Mutating a minibinder against the PGDYG protein

The target was the PGDYG protein: MLELKDLDLREDAQAGRYVKDETVQVAFAAESGALMSLEGANRYERGDALISSATGERWVVSRERFDAKYLPAEAGLAHGVDGAYRNRPSVVLARRMDEAFRIARSAAGDVLQGEAGDWVMQYAPGDYGVTQAQRFARVYRPAE

The starting binder was: MSEREEVEKALEKLRKLINKYPSDPTEANRKAMQKYFQELLEKFPGYRDEIRRVLRNQFRDFL

Modelled complex:
Amino acid sequence: MLELKDLDLREDAQAGRYVKDETVQVAFAAESGALMSLEGANRYERGDALISSATGERWVVSRERFDAKYLPAEAGLAHGVDGAYRNRPSVVLARRMDEAFRIARSAAGDVLQGEAGDWVMQYAPGDYGVTQAQRFARVYRPAE
Amino acid sequence: MSEREEVEKALEKLRKLINKYPSDPTEANRKAMQKYFQELLEKFPGYRDEIRRVLRNQFRDFL
Repeated sequence: MLELKDLDLREDAQAGRYVKDETVQVAFAAESGALMSLEGANRYERGDALISSATGERWVVSRERFDAKYLPAEAGLAHGVDGAYRNRPSVVLARRMDEAFRIARSAAGDVLQGEAGDWVMQYAPGDYGVTQAQRFARVYRPAE
Repeated sequence: MSEREEVEKALEKLRKLINKYPSDPTEANRKAMQKYFQELLEKFPGYRDEIRRVLRNQFRDFL
């Protein structure tokens, strides 16, 4: 188990620049309700974006955050109309790890863990994540 | 075995389910993982925050 301390991918020669480019199906909620996400039932309000991935995962994004993070992915689709959307390009730093690892976080004893082949993500200095190898391969591409 | 040791073993099993899911993301596998997660929340009420963090930390990309 590799322990990652003082992590900063801006200084890592093995890190690269990537963007998330996932096409998702979106329905905008007509009324409040709940949907089943990976973490269980998530409540939503009228107008929230209800997202379905190609592999069937579902989640909720507020309309404001959705507008900031997504673009229509169909010719002629107006923003805010049900249909296919894709991520707005946003560069993240990421590095694939050749062995199992953990990232110690300073708050509340949170620990991020990954297996060999998984990716360390740096969304901003101090803001880290882990993306599993198969998920990364499906939804991330090198930044141009 | 102490409760802490039981929780650690259960969290290791949960992490393995989470880590394998992206390689075979069927509805059946998703529901099985979700069911085990809910069972852990019920079995270990004093550890609910830790159990939720394990899942949330590994699936940030879907949340």

All structures and rankings here were computed, so they are predictions of binding rather than measurements.

The first candidate, Y21F+A28E+F62Y, ranked lower than the starting design. Removing the hydroxyl from binder Tyr21, in helix 1, cost a hydrogen bond to target Glu57. In the binder's tail, Tyr62 kept the old phenylalanine's contacts and gained its own hydrogen bond to target Glu57, while binder position 28 stayed off the interface. The relocated bond may have been a poor substitute, but no mutation could be blamed individually.

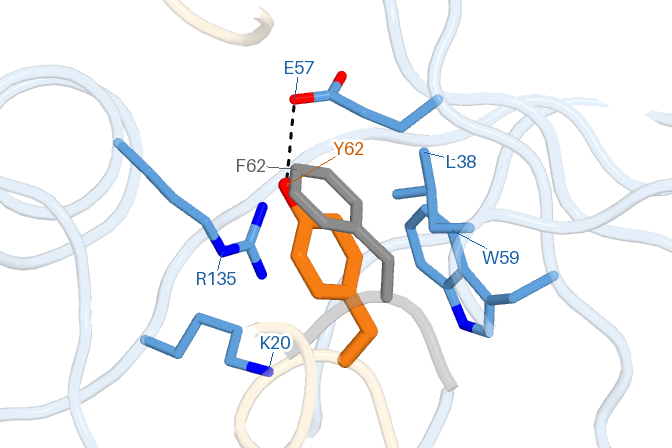
F62Y is shown with the old side chain in gray, the new one in orange, and target residues including Leu38, Glu57 and Trp59 in blue. The close-ups each come from a single predicted structure, whose polar contacts are dashed; the discussion ignores those that don't recur across predictions.

Y21H+P25Q+R53K ranked far lower than the start. Originally, binder Tyr21 had bonded to target Glu57, Pro25 in a binder loop had rested against target Thr55, and Arg53 in binder helix 3 had formed a salt bridge with target Asp110. The candidate could not be placed reliably, so it was unclear which change mattered.

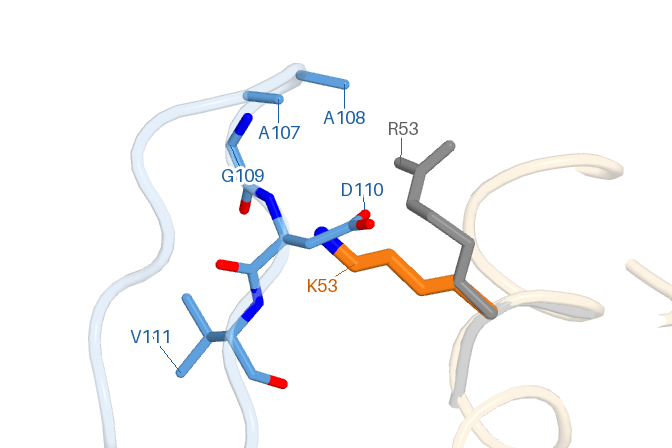
R53K is overlaid on the earlier design's pose, near target Gly109, Asp110 and Val111.

R30Y+Q58N+D61K also ranked far lower, with no dependable binding position. Binder Arg30 and Gln58 had hydrogen-bonded to the target backbone at Thr55 and Gln113, respectively. Binder Asp61 had formed salt bridges with target Lys20 and Arg135, so a lysine there would plausibly be repelled, although the charge reversal was not tested alone.

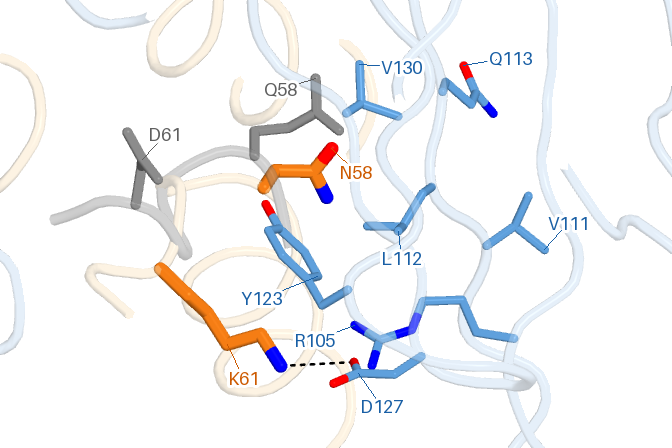
D61K and Q58N appear with target residues including Gln113, Tyr123 and Asp127.

E12Q left the ranking about unchanged and was not kept. Neither glutamate nor glutamine at this position in binder helix 1 made lasting contact with the target, which probably explained why removing the charge mattered so little.

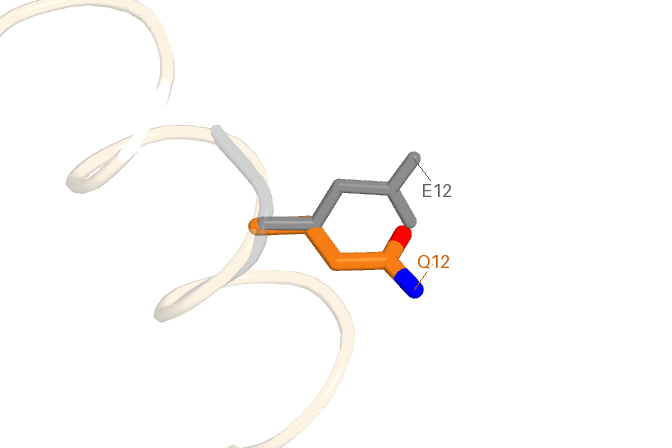
E12Q is shown with no target residue near enough to draw.

P22Y ranked lower than the start. At the end of binder helix 1, Pro22 had lain against target Gln132 and Arg135, with its backbone hydrogen-bonded to target Arg138. Tyrosine retained only the Gln132 contact. Its bulky ring may have fitted this edge poorly, though the lost contacts need not have been the cause.

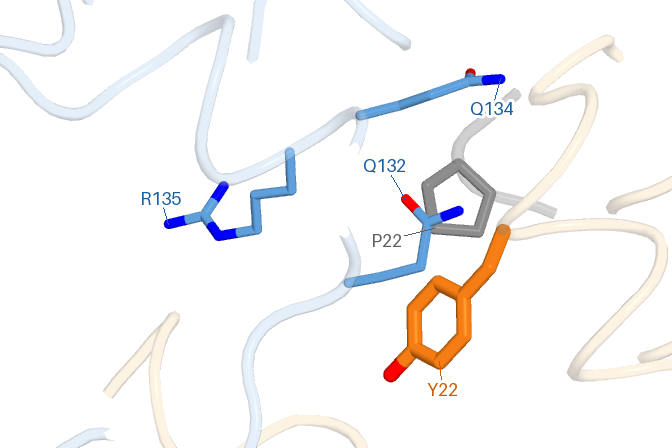
P22Y is shown beside target Gln132, Gln134 and Arg135.

With N19R+P25D+F62L, the design again ranked lower. Binder Arg19 replaced asparagine's hydrogen bond to target Glu115 with salt bridges to target Glu115 and Asp118, and binder Leu62 touched the same residues as phenylalanine had. Binder Asp25 lost proline's contact with target Thr55. The new charge pairs apparently did not offset that loss or subtler changes in fit.

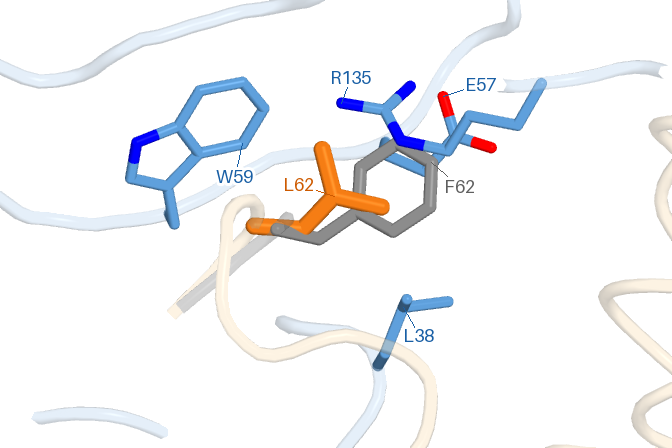
F62L is shown among target Leu38, Glu57, Trp59 and Arg135.

R15P+Q58I+L63K ranked lower as well. Binder Arg15 and Gln58 had both hydrogen-bonded to target Gln113, which their nonpolar replacements did not, and proline can also distort a helix. These costs may have outweighed the salt bridge that binder Lys63 made with target Glu39, where leucine had simply made contact.

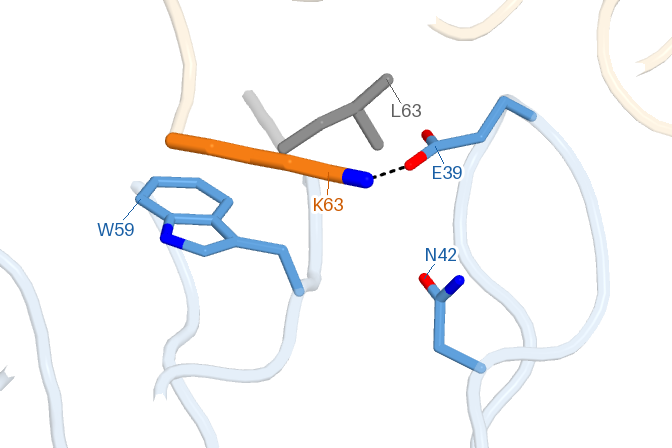
L63K appears with target Glu39, Asn42 and Trp59.

The single mutation R30S ranked far lower than the start. From binder helix 2, Arg30 had stretched along target Leu38 and Gly56 and hydrogen-bonded to the target backbone at Thr55. With serine, no trustworthy complex emerged. The likely reason was that so short a side chain could not span the gap to this surface.

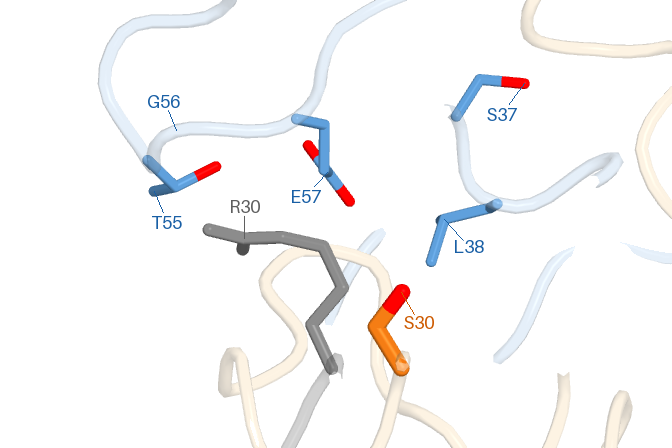
R30S is shown near target Leu38, Thr55 and Gly56.

N19L+P22M+L55V ranked higher than the start and became the current lead. Binder Leu19 gave up the hydrogen bond to target Glu115 and settled against target Gln113. Binder Met22, like the earlier tyrosine, kept only target Gln132, so proline's other contacts were evidently dispensable. In binder helix 3, Val55 only grazed target Leu38 and Glu39, where leucine had leaned on Glu39. Elsewhere, binder Asp61 gained a hydrogen bond to target Tyr123, but lower-ranked candidates had gained it too. The contacts did not clearly explain the improvement.

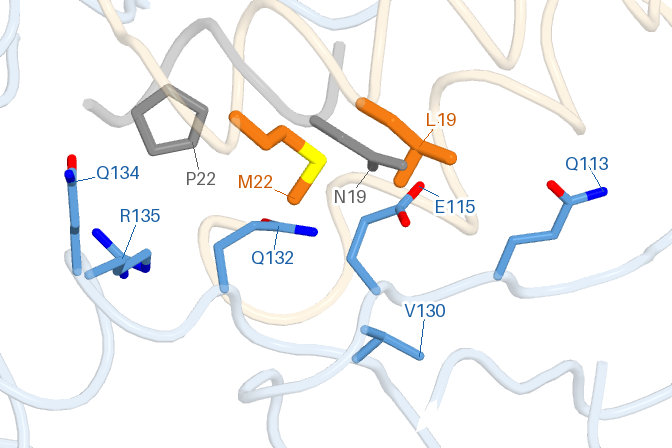
P22M and N19L appear with target residues including Gln113, Glu115 and Gln132.

M33V+F62M+L63Q ranked far lower than the current lead. In binder helix 2, Val33 reached target Leu38, which Met33 had not, while binder Met62 lost the ring's contact with that leucine. Binder Gln63 kept a backbone hydrogen bond to target Lys69 but let go of target Glu39, Trp59 and Arg65. Binder Arg30 also lost its hold on target Thr55 and Gly56, suggesting that the combination unsettled the fit around Leu38.

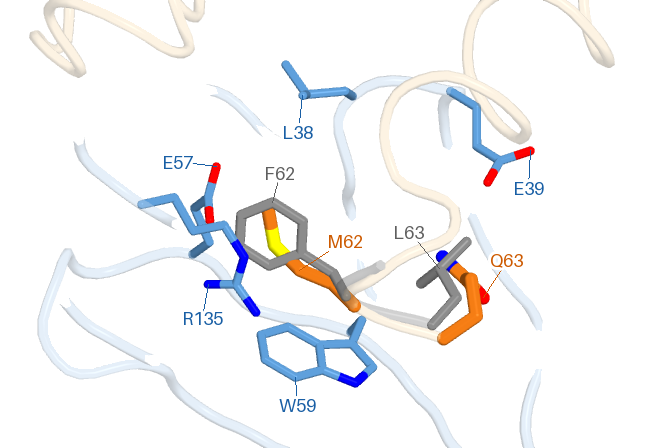
F62M and L63Q are shown with target residues including Leu38, Glu39 and Trp59.

F59L ranked lower than the current lead. Both side chains, in binder helix 3, touched target Leu38, but with leucine, binder Arg30 lost its contacts with target Thr55 and Gly56, and binder Phe37 parted from target Gly40. The larger ring probably filled this space better and supported its neighbors.

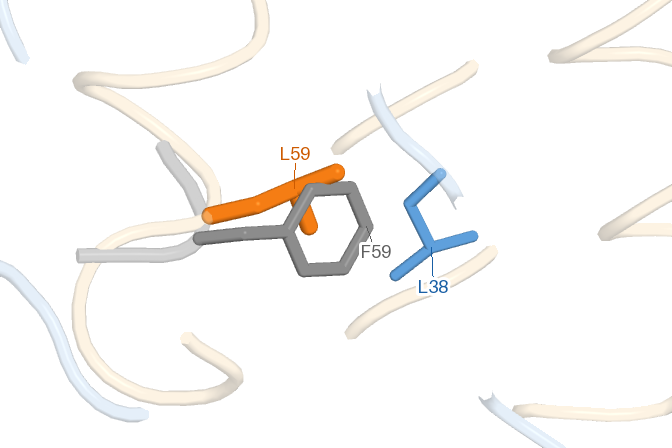
F59L is shown next to target Leu38.

S23K+F37M+L63Q ranked higher and took over as the current lead. Binder Ser23 had only brushed target Gln132 and Gln134, and lysine made no persistent contact. In binder helix 2, Met37 stayed against target Glu39 but left Gly40, while binder Gln63 again kept only the backbone bond to target Lys69. Binder Tyr21 and Arg30 both gained contact with target Leu38, losing their hydrogen bonds to target Glu57 and Thr55. Better burial of that hydrophobic leucine may have repaid the losses, though no single mutation could be credited.

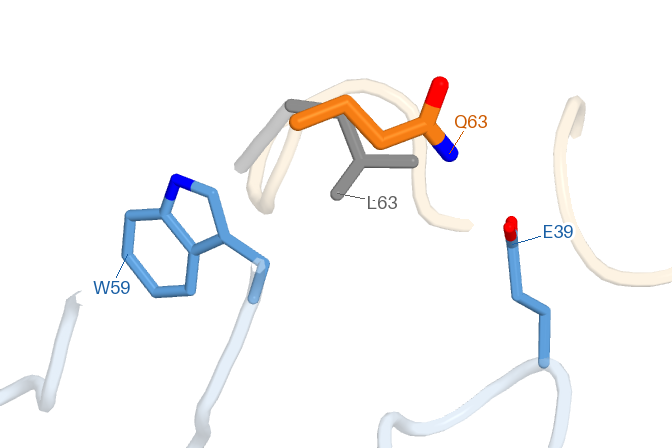
L63Q appears beside target Glu39 and Trp59.

L19N+R60F+F62V ranked far lower than this lead. Binder Asn19 recovered its hydrogen bond to target Glu115. In the tail, however, binder Phe60 lost arginine's salt bridge to target Asp127 and its contact with target Tyr123, and binder Val62 no longer engaged target Leu38, Glu57, Trp59 or Arg135. The binder shifted on the target, plausibly because the tail had lost both a charge pair and its reach into that pocket.

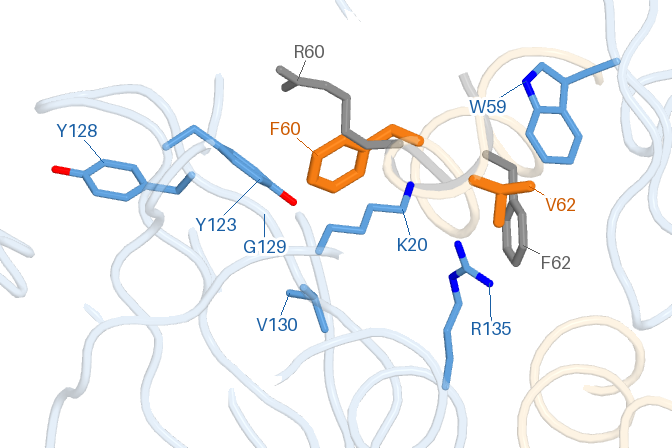
F62V and R60F are shown with target residues including Trp59, Tyr123, Val130 and Arg135.

F62M on its own ranked about level with the current lead and was not adopted. Methionine reached target Leu38, Glu57, Trp59 and Arg135, just as phenylalanine had. In this setting, a long hydrophobic side chain seemed sufficient even without an aromatic ring.

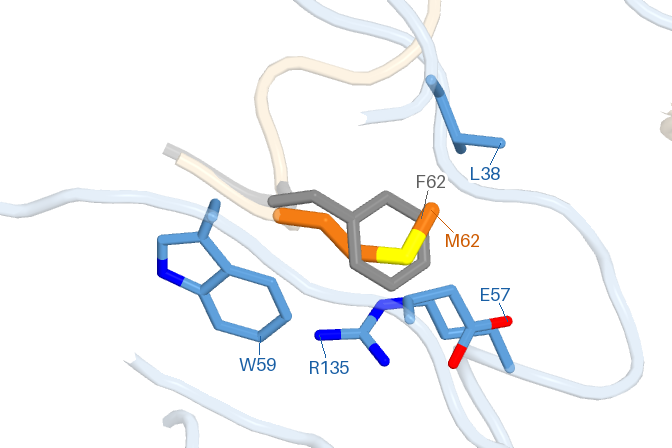
F62M is shown among target Leu38, Glu57, Trp59 and Arg135.

Q34R ranked higher and was carried forward as the current lead. In binder helix 2, Gln34 had hydrogen-bonded to the backbone of target Ser37, whereas arginine lay against target Met36. It formed no salt bridge, so the benefit may have come from its long hydrocarbon stem meeting a nonpolar neighbor. Hydrogen bonds also returned from binder Tyr21 to target Glu57 and from binder Asp61 to target Tyr123.

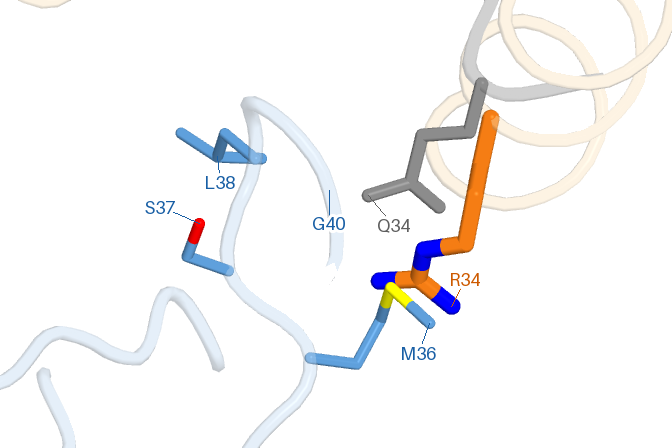
Q34R appears with target Met36, Ser37, Leu38 and Gly40.

M22Q+V55I+F62M ranked far lower than the current lead. Binder Gln22 kept target Gln132 but lost methionine's contact with target Val130. Binder Ile55 and Met62 both lost touch with target Leu38, and binder Arg34 left target Met36. Since F62M alone had been neutral in the previous lead, the drop probably reflected the other mutations or a combined loss of nonpolar contact.

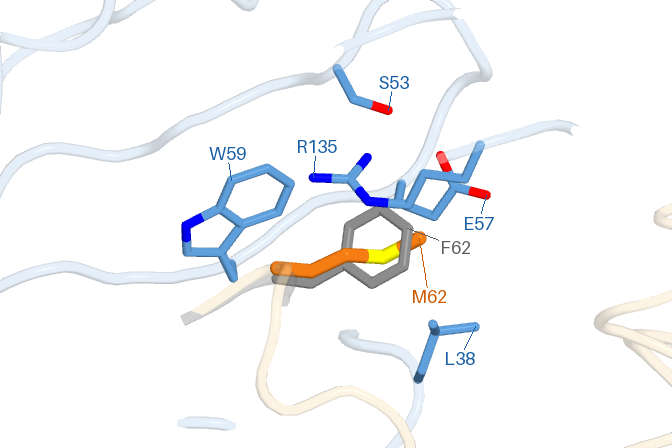
F62M is shown with target residues including Leu38, Glu57, Trp59 and Arg135.

The best design overall carried N19L+P22M+S23K+Q34R+F37M+L55V+L63Q and ranked far higher than the start, with a confidently predicted interface.

Its sequence was: MSEREEVEKALEKLRKLILKYMKDPTEANRKAMRKYMQELLEKFPGYRDEIRRVVRNQFRDFQ

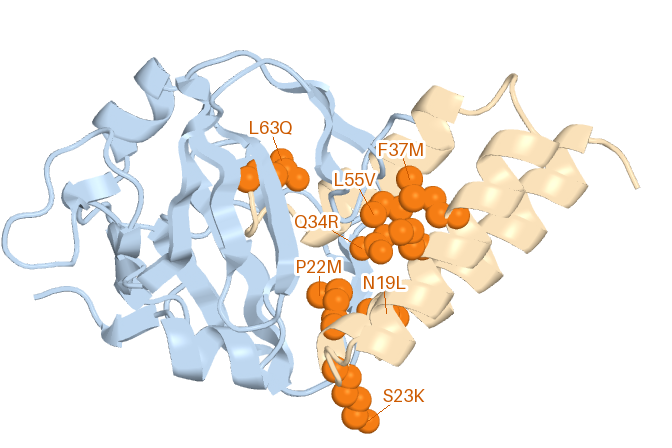
The whole final complex is shown with the target in pale blue, the binder in pale orange, and side chains that differ from the start as orange spheres.

Taken together, the predictions favored a binder that surrounded target Leu38, here with Tyr21, Arg30, Val55, Phe59 and Phe62. Single mutations gave the clearest guidance: long arginines were preferred over serine at binder position 30 and glutamine at 34, and phenylalanine over leucine at 59. Position 62 suited a large hydrophobic side chain, with methionine tolerated when it still reached target Leu38. Leucine at binder position 19 and methionines at 22 and 37 were favored only as parts of combinations.

Around this center, the favored design matched the target's charges. Binder Arg52 and Arg56 paired with target Glu39, binder Arg53 with target Asp110, binder Arg60 with target Asp127, and binder Asp61 with target Lys20 and Arg135. Extra salt bridges did not guarantee a higher rank. The predictions argued against shrinking binder positions 30 or 59 and against tyrosine at 22. On the less certain evidence of combined mutations, they also disfavored replacing binder Tyr21 or Gln58, removing the charge at 60, reversing it at 61, or shortening 62 to valine.